# Substitutions in a nanobody against histidinol dehydrogenase

A histidine projects from one helix of the target, histidinol dehydrogenase from Alphaproteobacteria, and meets aromatic side chains of the starting nanobody. Acidic residues flank it on the same helix.

Target sequence: MFQLTSFEEIAGVTHGIEVLNPSLVARIRRAADQLNRHEIAAHLADAIIEAADAAHVRSFEEAQFGEASADAVVDCEYHDELAAAWSLVAAEHQLVSPDLLFGLDGLVH

Starting nanobody (VHH): DVQLQESGGGLVQAGGSLRLSCAASGSVSGIIIIGWWRQAPGKEREFVARITGRGRTKLADSVKGRFTISIDSAENTLALQMNRLKPEDTAVYYCFAFSDDYYWGQGTQVTVSS

Modelled complex:
Amino acid sequence: MFQLTSFEEIAGVTHGIEVLNPSLVARIRRAADQLNRHEIAAHLADAIIEAADAAHVRSFEEAQFGEASADAVVDCEYHDELAAAWSLVAAEHQLVSPDLLFGLDGLVH
Amino acid sequence: DVQLQESGGGLVQAGGSLRLSCAASGSVSGIIIIGWWRQAPGKEREFVARITGRGRTKLADSVKGRFTISIDSAENTLALQMNRLKPEDTAVYYCFAFSDDYYWGQGTQVTVSS
């Protein structure tokens, strides 16, 4: 079974949605119009995993070298933006409802 | 603005191998993700494998260790090497690309007989 991240993580990822690149959001909305809910969820999960991996690489470089390389920073920003945009669109398709993440009656059910 | 053409499908006995190809043309420089979905009769489309524009690969758990995804950038061709095929792998395999929009190929049938 495909498991999305926690509601707090989804909400945190979407925090800066109003500043997202409108062109990117439009592209992802068009993609979602051609996809079913499971396919959208798969893309969201992939985007979140890639963002987490990029963040891990950035943190590793900061720990080892005192700062992250420009490539690691750009990679992080790129994947964070993709994850946020897919999160917005997934929410529009009701894929990340609190009931789905926390049970039928909401939290910790 | 991206065109995708699959090839390489067919009938194969269980345990056999096939190599699918997807030729990409048009505005290929903007591709964020390119890969494969499959759809068996009466089922939803199922993710198989993808490569990102930054070169990261991912395969579905059901095909890990049996399938390999690669790109020939000189020919703009995506390939899926499918080994140790099982009857459960029988499906129409669709190449997809997400760039300025989401693009699908026409599909190529893979049939694995027991």

All structures and binding effects described here are computed estimates that only experiment could confirm. Residues are numbered sequentially along each chain, without an antibody numbering scheme, and belong to the binder unless assigned to the target. Each step modifies the incumbent, the best design so far, and is judged against it.

## Step 1: p.Ile51Leu

The CDR2 substitution p.Ile51Leu is expected to hurt. Ile51 has no steady target contact and the variant cannot be placed reliably, so contacts do not explain the result. The starting design remains the incumbent.

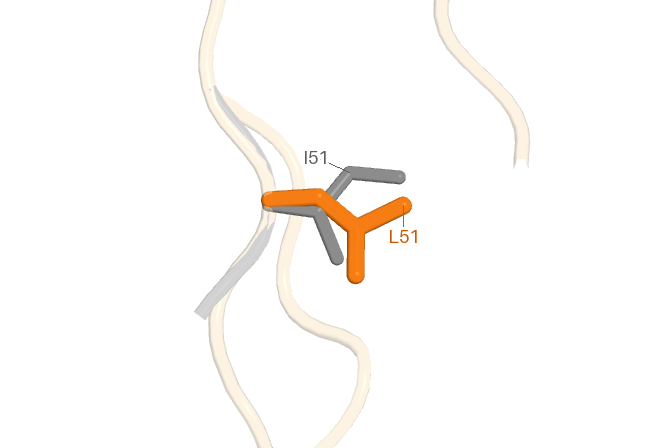
The site of p.Ile51Leu on the incumbent's pose, with the old side chain gray and the new one orange; target residues, blue in close-ups, are too distant to appear. In every panel, a dashed line is a polar contact in that particular model; the text follows the consensus of the predictions, so the two can differ.

## Step 2: p.Arg50Lys

With p.Arg50Lys in CDR2, the modelled interaction gets weaker. Arg50 forms salt bridges with target Asp46 and Glu50, whereas the variant's pose is uncertain. Lysine keeps the charge, but may not span these carboxylates as arginine's broad guanidinium group can. Arg50 stays.

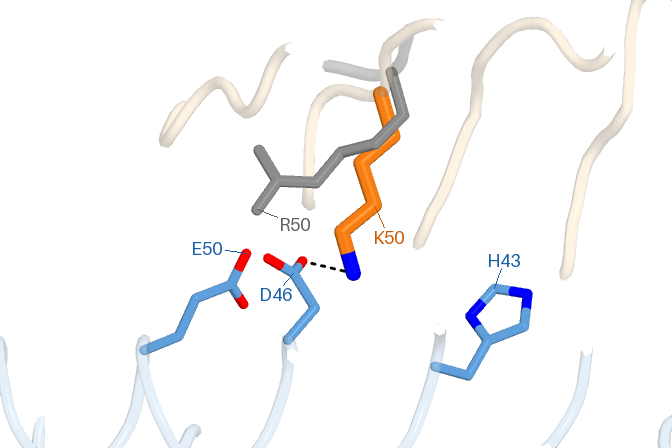
p.Arg50Lys beside target His43, Asp46 and Glu50.

## Step 3: p.Arg50Lys + p.Asp101Thr

The pair p.Arg50Lys + p.Asp101Thr underperforms in silico and is dropped. In CDR3, Asp101 packs and forms a salt bridge with target Arg30, and hydrogen-bonds to target Gln34. No dependable pose shows what threonine does instead. Because Lys50 is unfavorable alone, Thr101 need not be at fault.

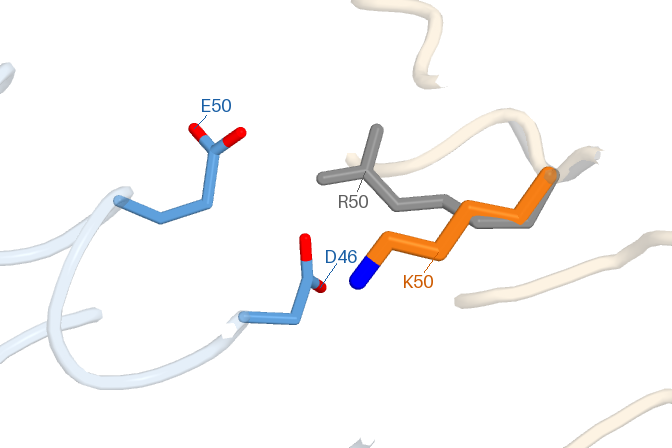
p.Arg50Lys on the incumbent's pose, with target Asp46 and Glu50.

## Step 4: p.Arg54Lys + p.Arg56Gln

In CDR2, p.Arg54Lys + p.Arg56Gln is predicted to diminish binding. Arg54 pairs with target Asp71 and Asp75, and Arg56 with target Glu50, Asp53 and Asp75. The new contacts are unresolved, but shorter side chains and less positive charge plausibly suit this acidic patch less well. Both arginines are retained.

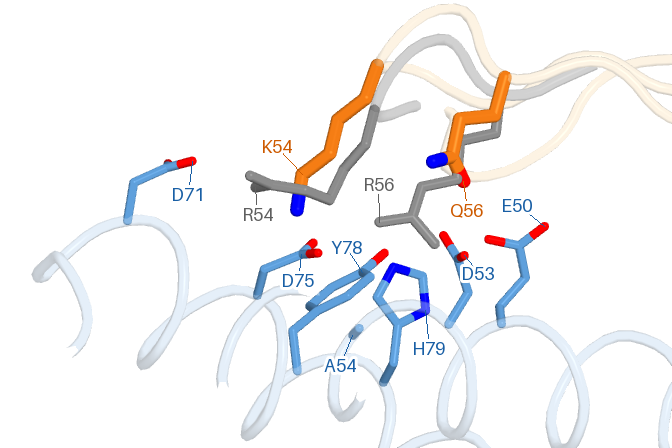
p.Arg54Lys + p.Arg56Gln on the incumbent's pose, near target Glu50, Asp53, Asp71 and Asp75.

## Step 5: p.Thr52Ser + p.Phe98Leu + p.Asp101Thr

Together, p.Thr52Ser + p.Phe98Leu + p.Asp101Thr are expected to enhance affinity greatly. In CDR2, Ser52 grazes target Glu50, where threonine had no steady contact. In CDR3, Phe98 lay against target Arg27, Ile28 and Ala31; the smaller Leu98 keeps target Ile28 and reaches target Trp86. Thr101 trades aspartate's salt bridge for a hydrogen bond to the backbone of target Arg30.

Elsewhere, the Gly30 backbone gains a hydrogen bond to target Arg27, and Trp104 meets target Glu39. Tyr102 exchanges its backbone hydrogen bond to target Gln34 for packing, while Ile32 leaves target Leu82. CDR3 may simply sit better, although no single substitution can be credited. All three pass into the new incumbent.

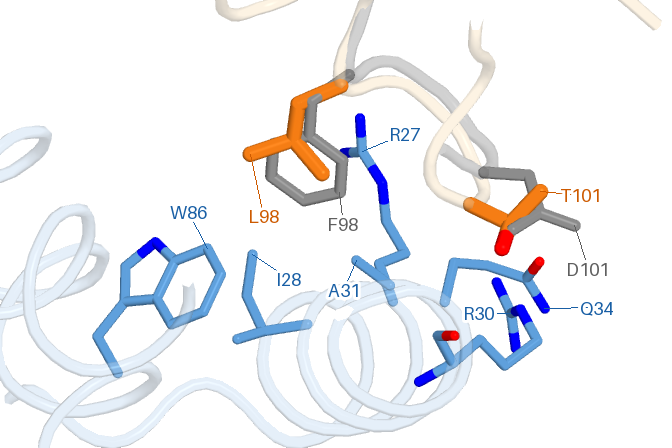
p.Phe98Leu + p.Asp101Thr among target Arg27, Ile28, Arg30, Ala31, Gln34 and Trp86.

## Step 6: p.Val28Ile

The modelled interaction gets stronger with p.Val28Ile in CDR1. Neither residue contacts the target steadily at this stage, but Ile32 now rests against target Arg27. The extra carbon may act indirectly by adjusting the loop. Ile28 is carried forward.

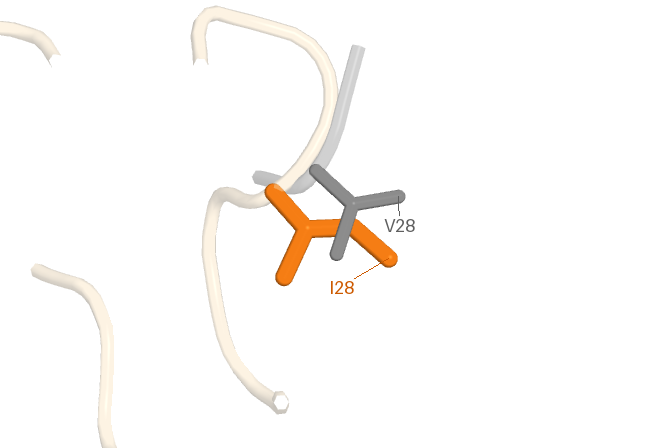
p.Val28Ile, with no target residue near enough to draw.

## Step 7: p.Arg54Ala + p.Leu98His

The combination p.Arg54Ala + p.Leu98His is expected to reduce affinity sharply and is discarded. No reliable pose emerges. Alanine cannot reproduce the salt bridges to target Asp71 and Asp75, and polar histidine may fit poorly where leucine meets target Ile28 and Trp86.

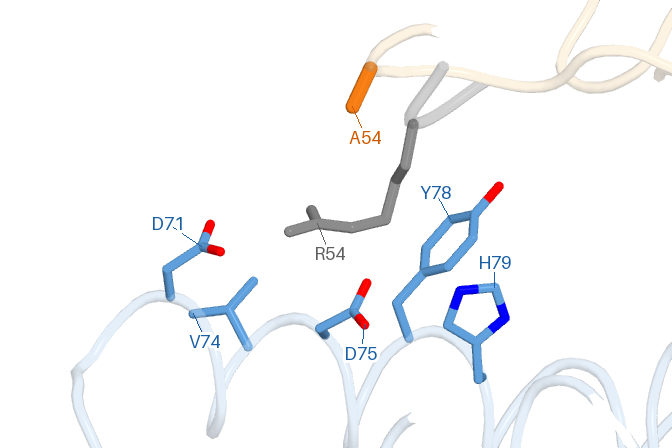
p.Arg54Ala on the incumbent's pose, facing target Asp71, Asp75, Tyr78 and His79.

## Step 8: p.Thr101Ser + p.Tyr102Arg

In CDR3, p.Thr101Ser + p.Tyr102Arg is expected to hurt considerably. Tyr102 lies against target Ala31, Gln34, Leu35 and His43, and hydrogen-bonds to that histidine. The variant's placement is uncertain, but arginine probably replaces the ring poorly on this largely uncharged surface. Serine also lacks a methyl group that may help Thr101 pack against target Arg30. The incumbent stands.

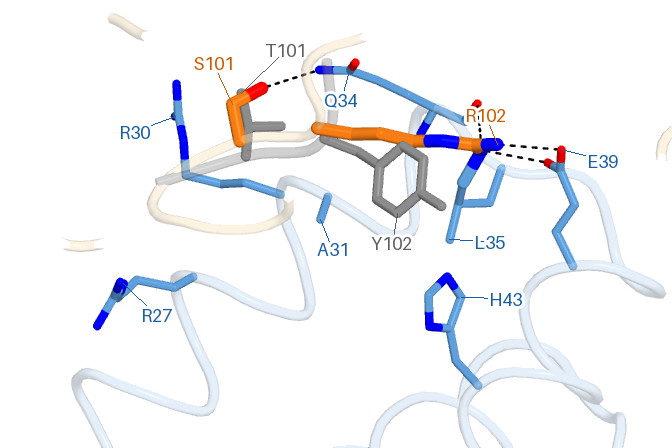
p.Thr101Ser + p.Tyr102Arg with target Arg30, Ala31, Gln34, Leu35 and His43.

## Step 9: p.Arg54Ser + p.Arg56Lys + p.Asp100Tyr

With p.Arg54Ser + p.Arg56Lys + p.Asp100Tyr, the modelled interaction gets much weaker, and none is kept. The incumbent's Arg56 bridges target Glu50 and Asp75 and hydrogen-bonds to target His79, while Asp100 in CDR3 uses its backbone to engage target Arg30. Altering Arg54 and Arg56 together is a plausible cause, as in step 4, but there is no trustworthy pose and the bulky tyrosine may contribute.

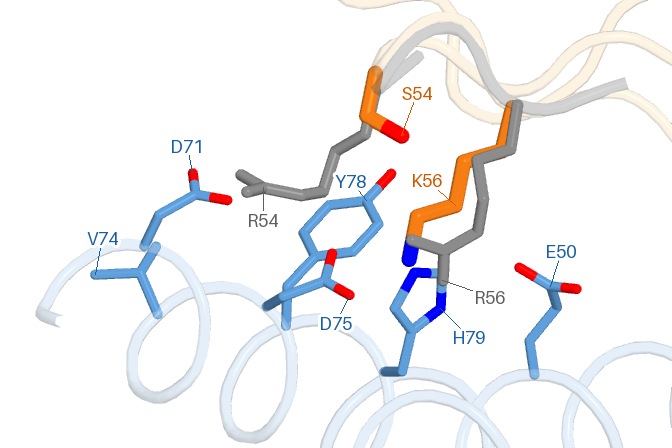
p.Arg54Ser + p.Arg56Lys on the incumbent's pose, with target Glu50, Asp71, Asp75 and His79.

## Step 10: p.Arg56Lys + p.Lys58Arg + p.Tyr102Phe

The set p.Arg56Lys + p.Lys58Arg + p.Tyr102Phe underperforms markedly in silico and is set aside. Its binding geometry is unresolved. Arginine could preserve the salt bridge from Lys58 in CDR2 to target Asp46. However, Lys56 offers less reach toward the target's acids, and Phe102 lacks tyrosine's hydroxyl near target His43. Conserving charge and aromaticity is evidently not enough.

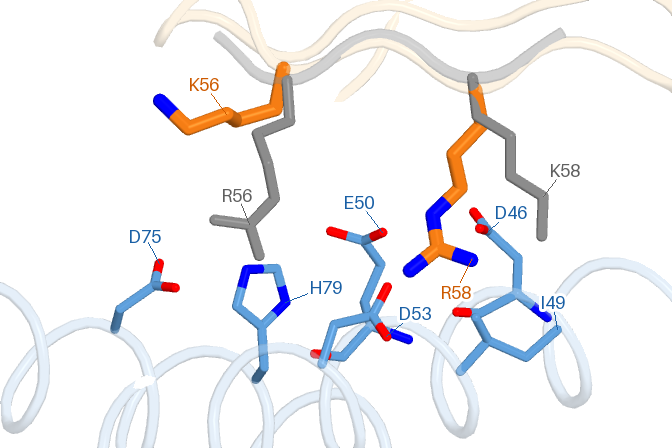
p.Arg56Lys + p.Lys58Arg on the incumbent's pose, near target Asp46, Ile49, Glu50 and Asp75.

## Step 11: p.Ile28Val + p.Lys58Gln

Introducing p.Ile28Val + p.Lys58Gln is predicted to diminish binding substantially. The pair reverses step 6 and removes the charge facing target Asp46. Both changes may matter, but the variant has no well-defined pose, and the incumbent is unchanged.

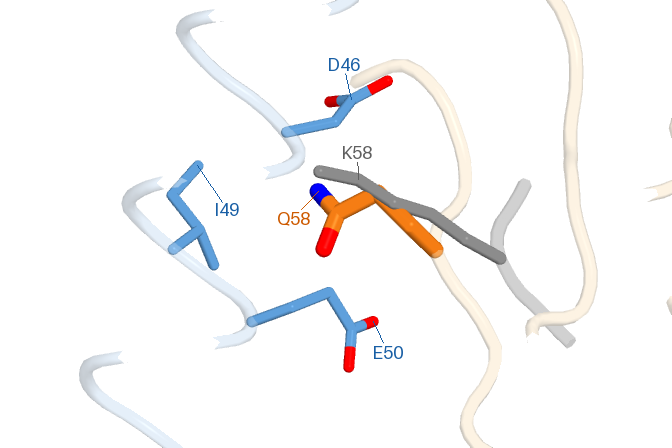
p.Lys58Gln beside target Asp46, Ile49 and Glu50.

## Step 12: p.Lys58Leu

On its own, p.Lys58Leu is expected to reduce affinity. Leucine still touches target Asp46 but cannot form lysine's salt bridge, which suggests that charge matters here. Framework Trp104 also loses its hydrogen bond to the backbone of target Gln34 and its packing against target Glu39. Leucine is not adopted.

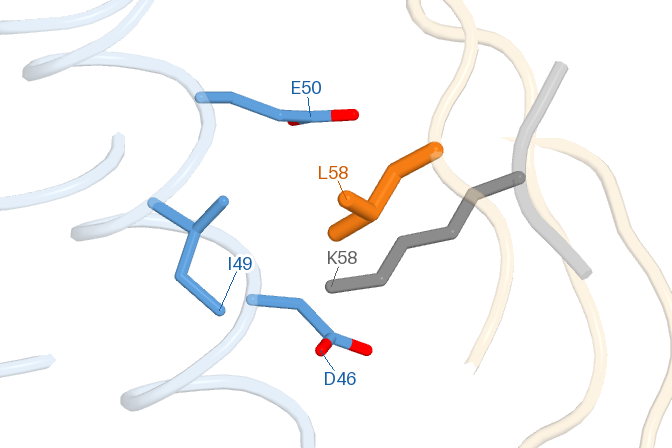
p.Lys58Leu opposite target Asp46, Ile49 and Glu50.

## Step 13: p.Gly30Trp

The CDR1 substitution p.Gly30Trp makes the modelled interaction far weaker. The Gly30 backbone hydrogen-bonds to target Arg27, whereas the variant cannot be positioned with confidence. An indole ring may crowd the site, or the loop may need glycine's conformational freedom. Gly30 remains.

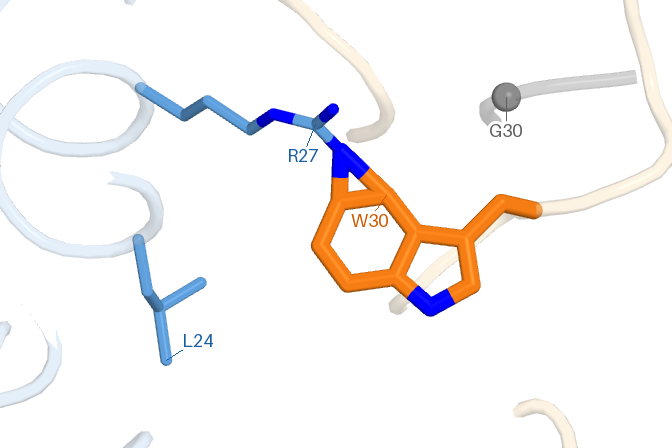
p.Gly30Trp near target Leu24 and Arg27.

## Step 14: p.Phe96Leu + p.Asp100Glu + p.Tyr102Thr

Within CDR3, p.Phe96Leu + p.Asp100Glu + p.Tyr102Thr is expected to hurt severely and is rejected. Phe96 and Tyr102 both press against target His43, and neither replacement has a ring. Glu100 could in principle keep the backbone bond to target Arg30, so the loss of aromatic packing seems the likelier cause, though no credible pose confirms this.

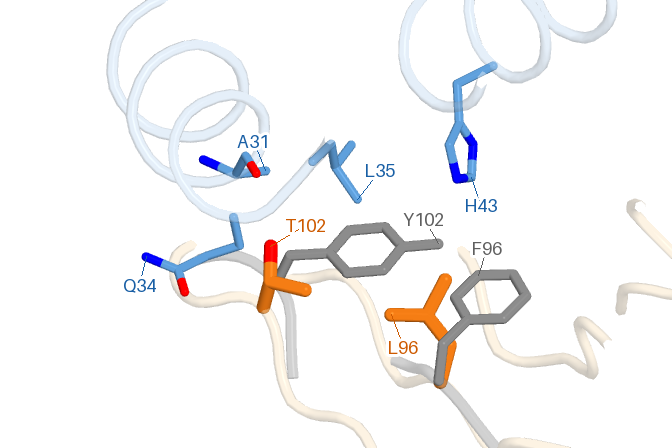
p.Phe96Leu + p.Tyr102Thr on the incumbent's pose, with target Ala31, Gln34, Leu35 and His43.

## Step 15: p.Arg56Gln + p.Leu98Thr + p.Asp100Lys

The variant p.Arg56Gln + p.Leu98Thr + p.Asp100Lys underperforms by a wide margin in silico. Its contacts are uncertain, but each change has a possible cost. Gln56 removes charge near target Glu50 and Asp75, Thr98 offers target Trp86 less hydrophobic surface, and Lys100 brings positive charge near target Arg30. The incumbent holds.

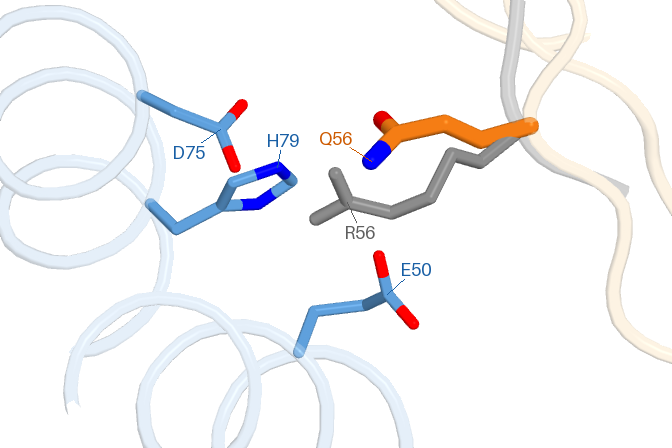
p.Arg56Gln on the incumbent's pose, beside target Glu50, Asp75 and His79.

## Step 16: p.Ile28Thr

In CDR1, p.Ile28Thr is predicted to diminish binding, so isoleucine stays. Neither residue has a steady target contact to explain this. Since isoleucine also outranks valine, the loop may prefer a larger hydrophobic side chain here.

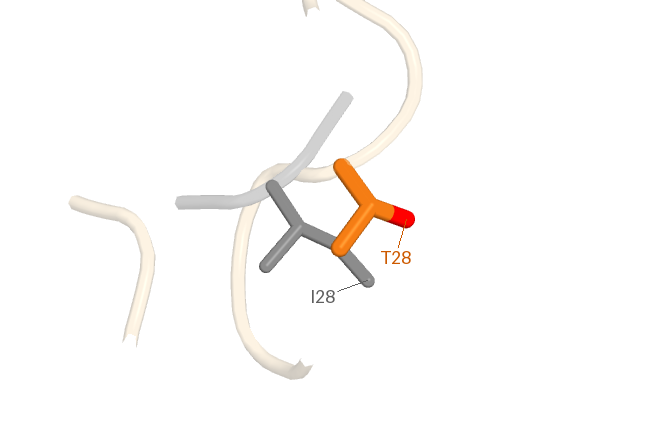
p.Ile28Thr, with no target residue within drawing distance.

## Step 17: p.Ile32Ala + p.Phe96Trp + p.Tyr102His

Combining p.Ile32Ala + p.Phe96Trp + p.Tyr102His is expected to reduce affinity greatly. Alanine shortens a CDR1 side chain that lies against target Arg27 and Leu82 in the incumbent, while the other substitutions reshape the rings around target His43. Poorer shape complementarity is plausible, although the pose is undetermined. None is carried forward.

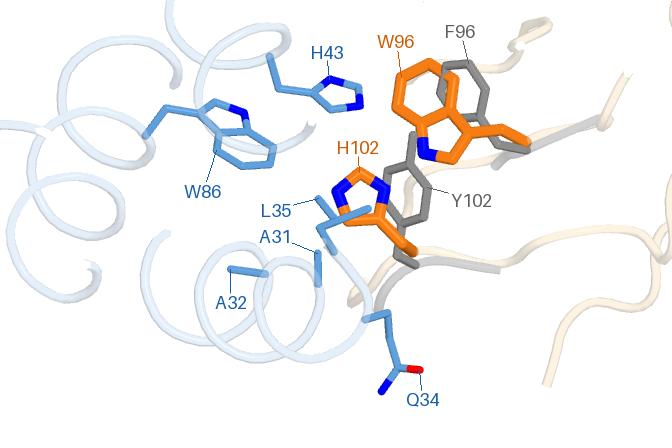
p.Phe96Trp + p.Tyr102His on the incumbent's pose, among target Ala31, Leu35, His43 and Trp86.

## Step 18: p.Phe96Met + p.Thr101Asn

With p.Phe96Met + p.Thr101Asn in CDR3, the modelled interaction gets considerably weaker, leaving the incumbent in place. No convincing pose results. Flexible methionine may cover target His43 less well than a flat ring, and asparagine may not reproduce threonine's packing and hydrogen bond at target Arg30.

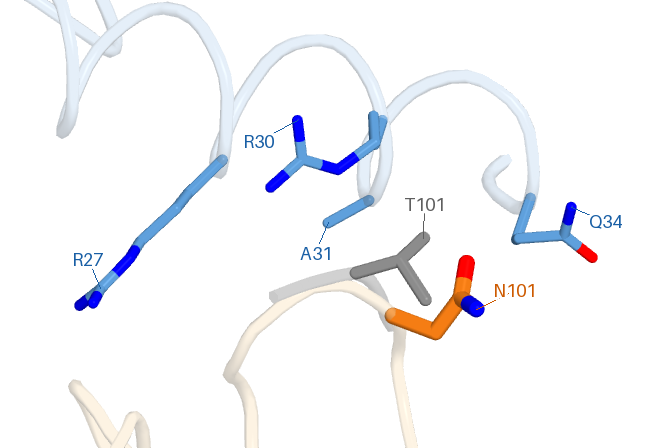
p.Thr101Asn near target Arg27, Arg30, Ala31 and Gln34.

## Step 19: p.Ile33Thr + p.Lys58Arg

The pair p.Ile33Thr + p.Lys58Arg is predicted to boost binding, and both are kept. In CDR1, Ile33 only brushed target His43, and Thr33 has no steady contact. Arg58 retains the salt bridge to target Asp46 and adds packing against that residue and target Ile49.

The pose shifts, bringing Trp37 against target His43, Arg50 against target Asp46, and Arg54 against target His79. Leu98 leaves target Ile28, and Thr101 loses its bond to the backbone of target Arg30. Arginine's larger surface may help, but its effect is not isolated from that of Thr33. Its presence here suggests that the loss in step 10 depended on the accompanying substitutions.

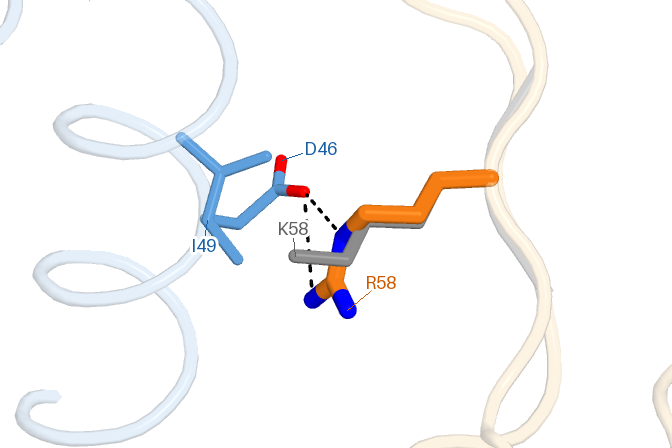
p.Lys58Arg with target Asp46 and Ile49, the old binder laid onto the new pose.

## The resulting design

The best design is that of step 19, which far outperforms the starting nanobody in silico. It carries p.Val28Ile + p.Ile33Thr + p.Thr52Ser + p.Lys58Arg + p.Phe98Leu + p.Asp101Thr.

Final sequence: DVQLQESGGGLVQAGGSLRLSCAASGSISGIITIGWWRQAPGKEREFVARISGRGRTRLADSVKGRFTISIDSAENTLALQMNRLKPEDTAVYYCFALSDTYYWGQGTQVTVSS

Its confidently predicted interface also includes the target's N-terminal segment. Ile28, Gly30 and Ile31 pair backbone to backbone with target Gln3, as does Gly53 with target Thr5, while Leu4, Ala24 and Ile34 pack around target Phe2.

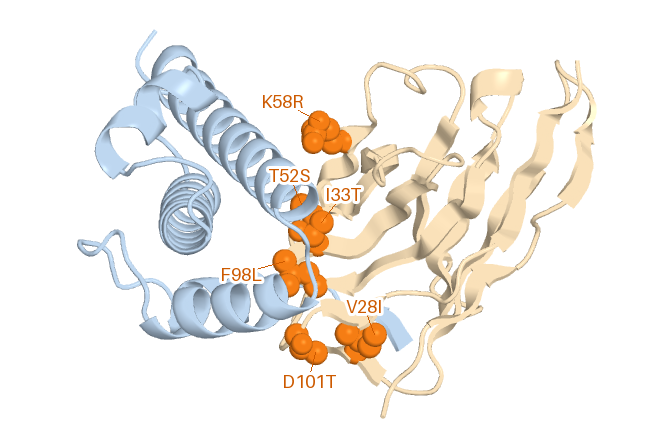
The final complex, with the target pale blue, the binder pale orange and side chains that differ from the start as orange spheres.

## What the target asks of a binder

The predictions favor arginine at CDR2 positions 50, 54, 56 and 58, facing target Asp46, Glu50, Asp71 and Asp75. Single substitutions support arginine over lysine at 50 and a positive charge over leucine at 58. Around target His43 the preferred residues are Phe96 and Tyr102, with Leu98 toward target Trp86 and Thr101 in the same loop, although this evidence comes from combined substitutions. In CDR1, the models favor isoleucine at 28 and glycine at 30.

They argue against shortening or neutralizing the CDR2 arginines, replacing the rings around target His43, placing a polar residue at 98 or adding bulk at 30.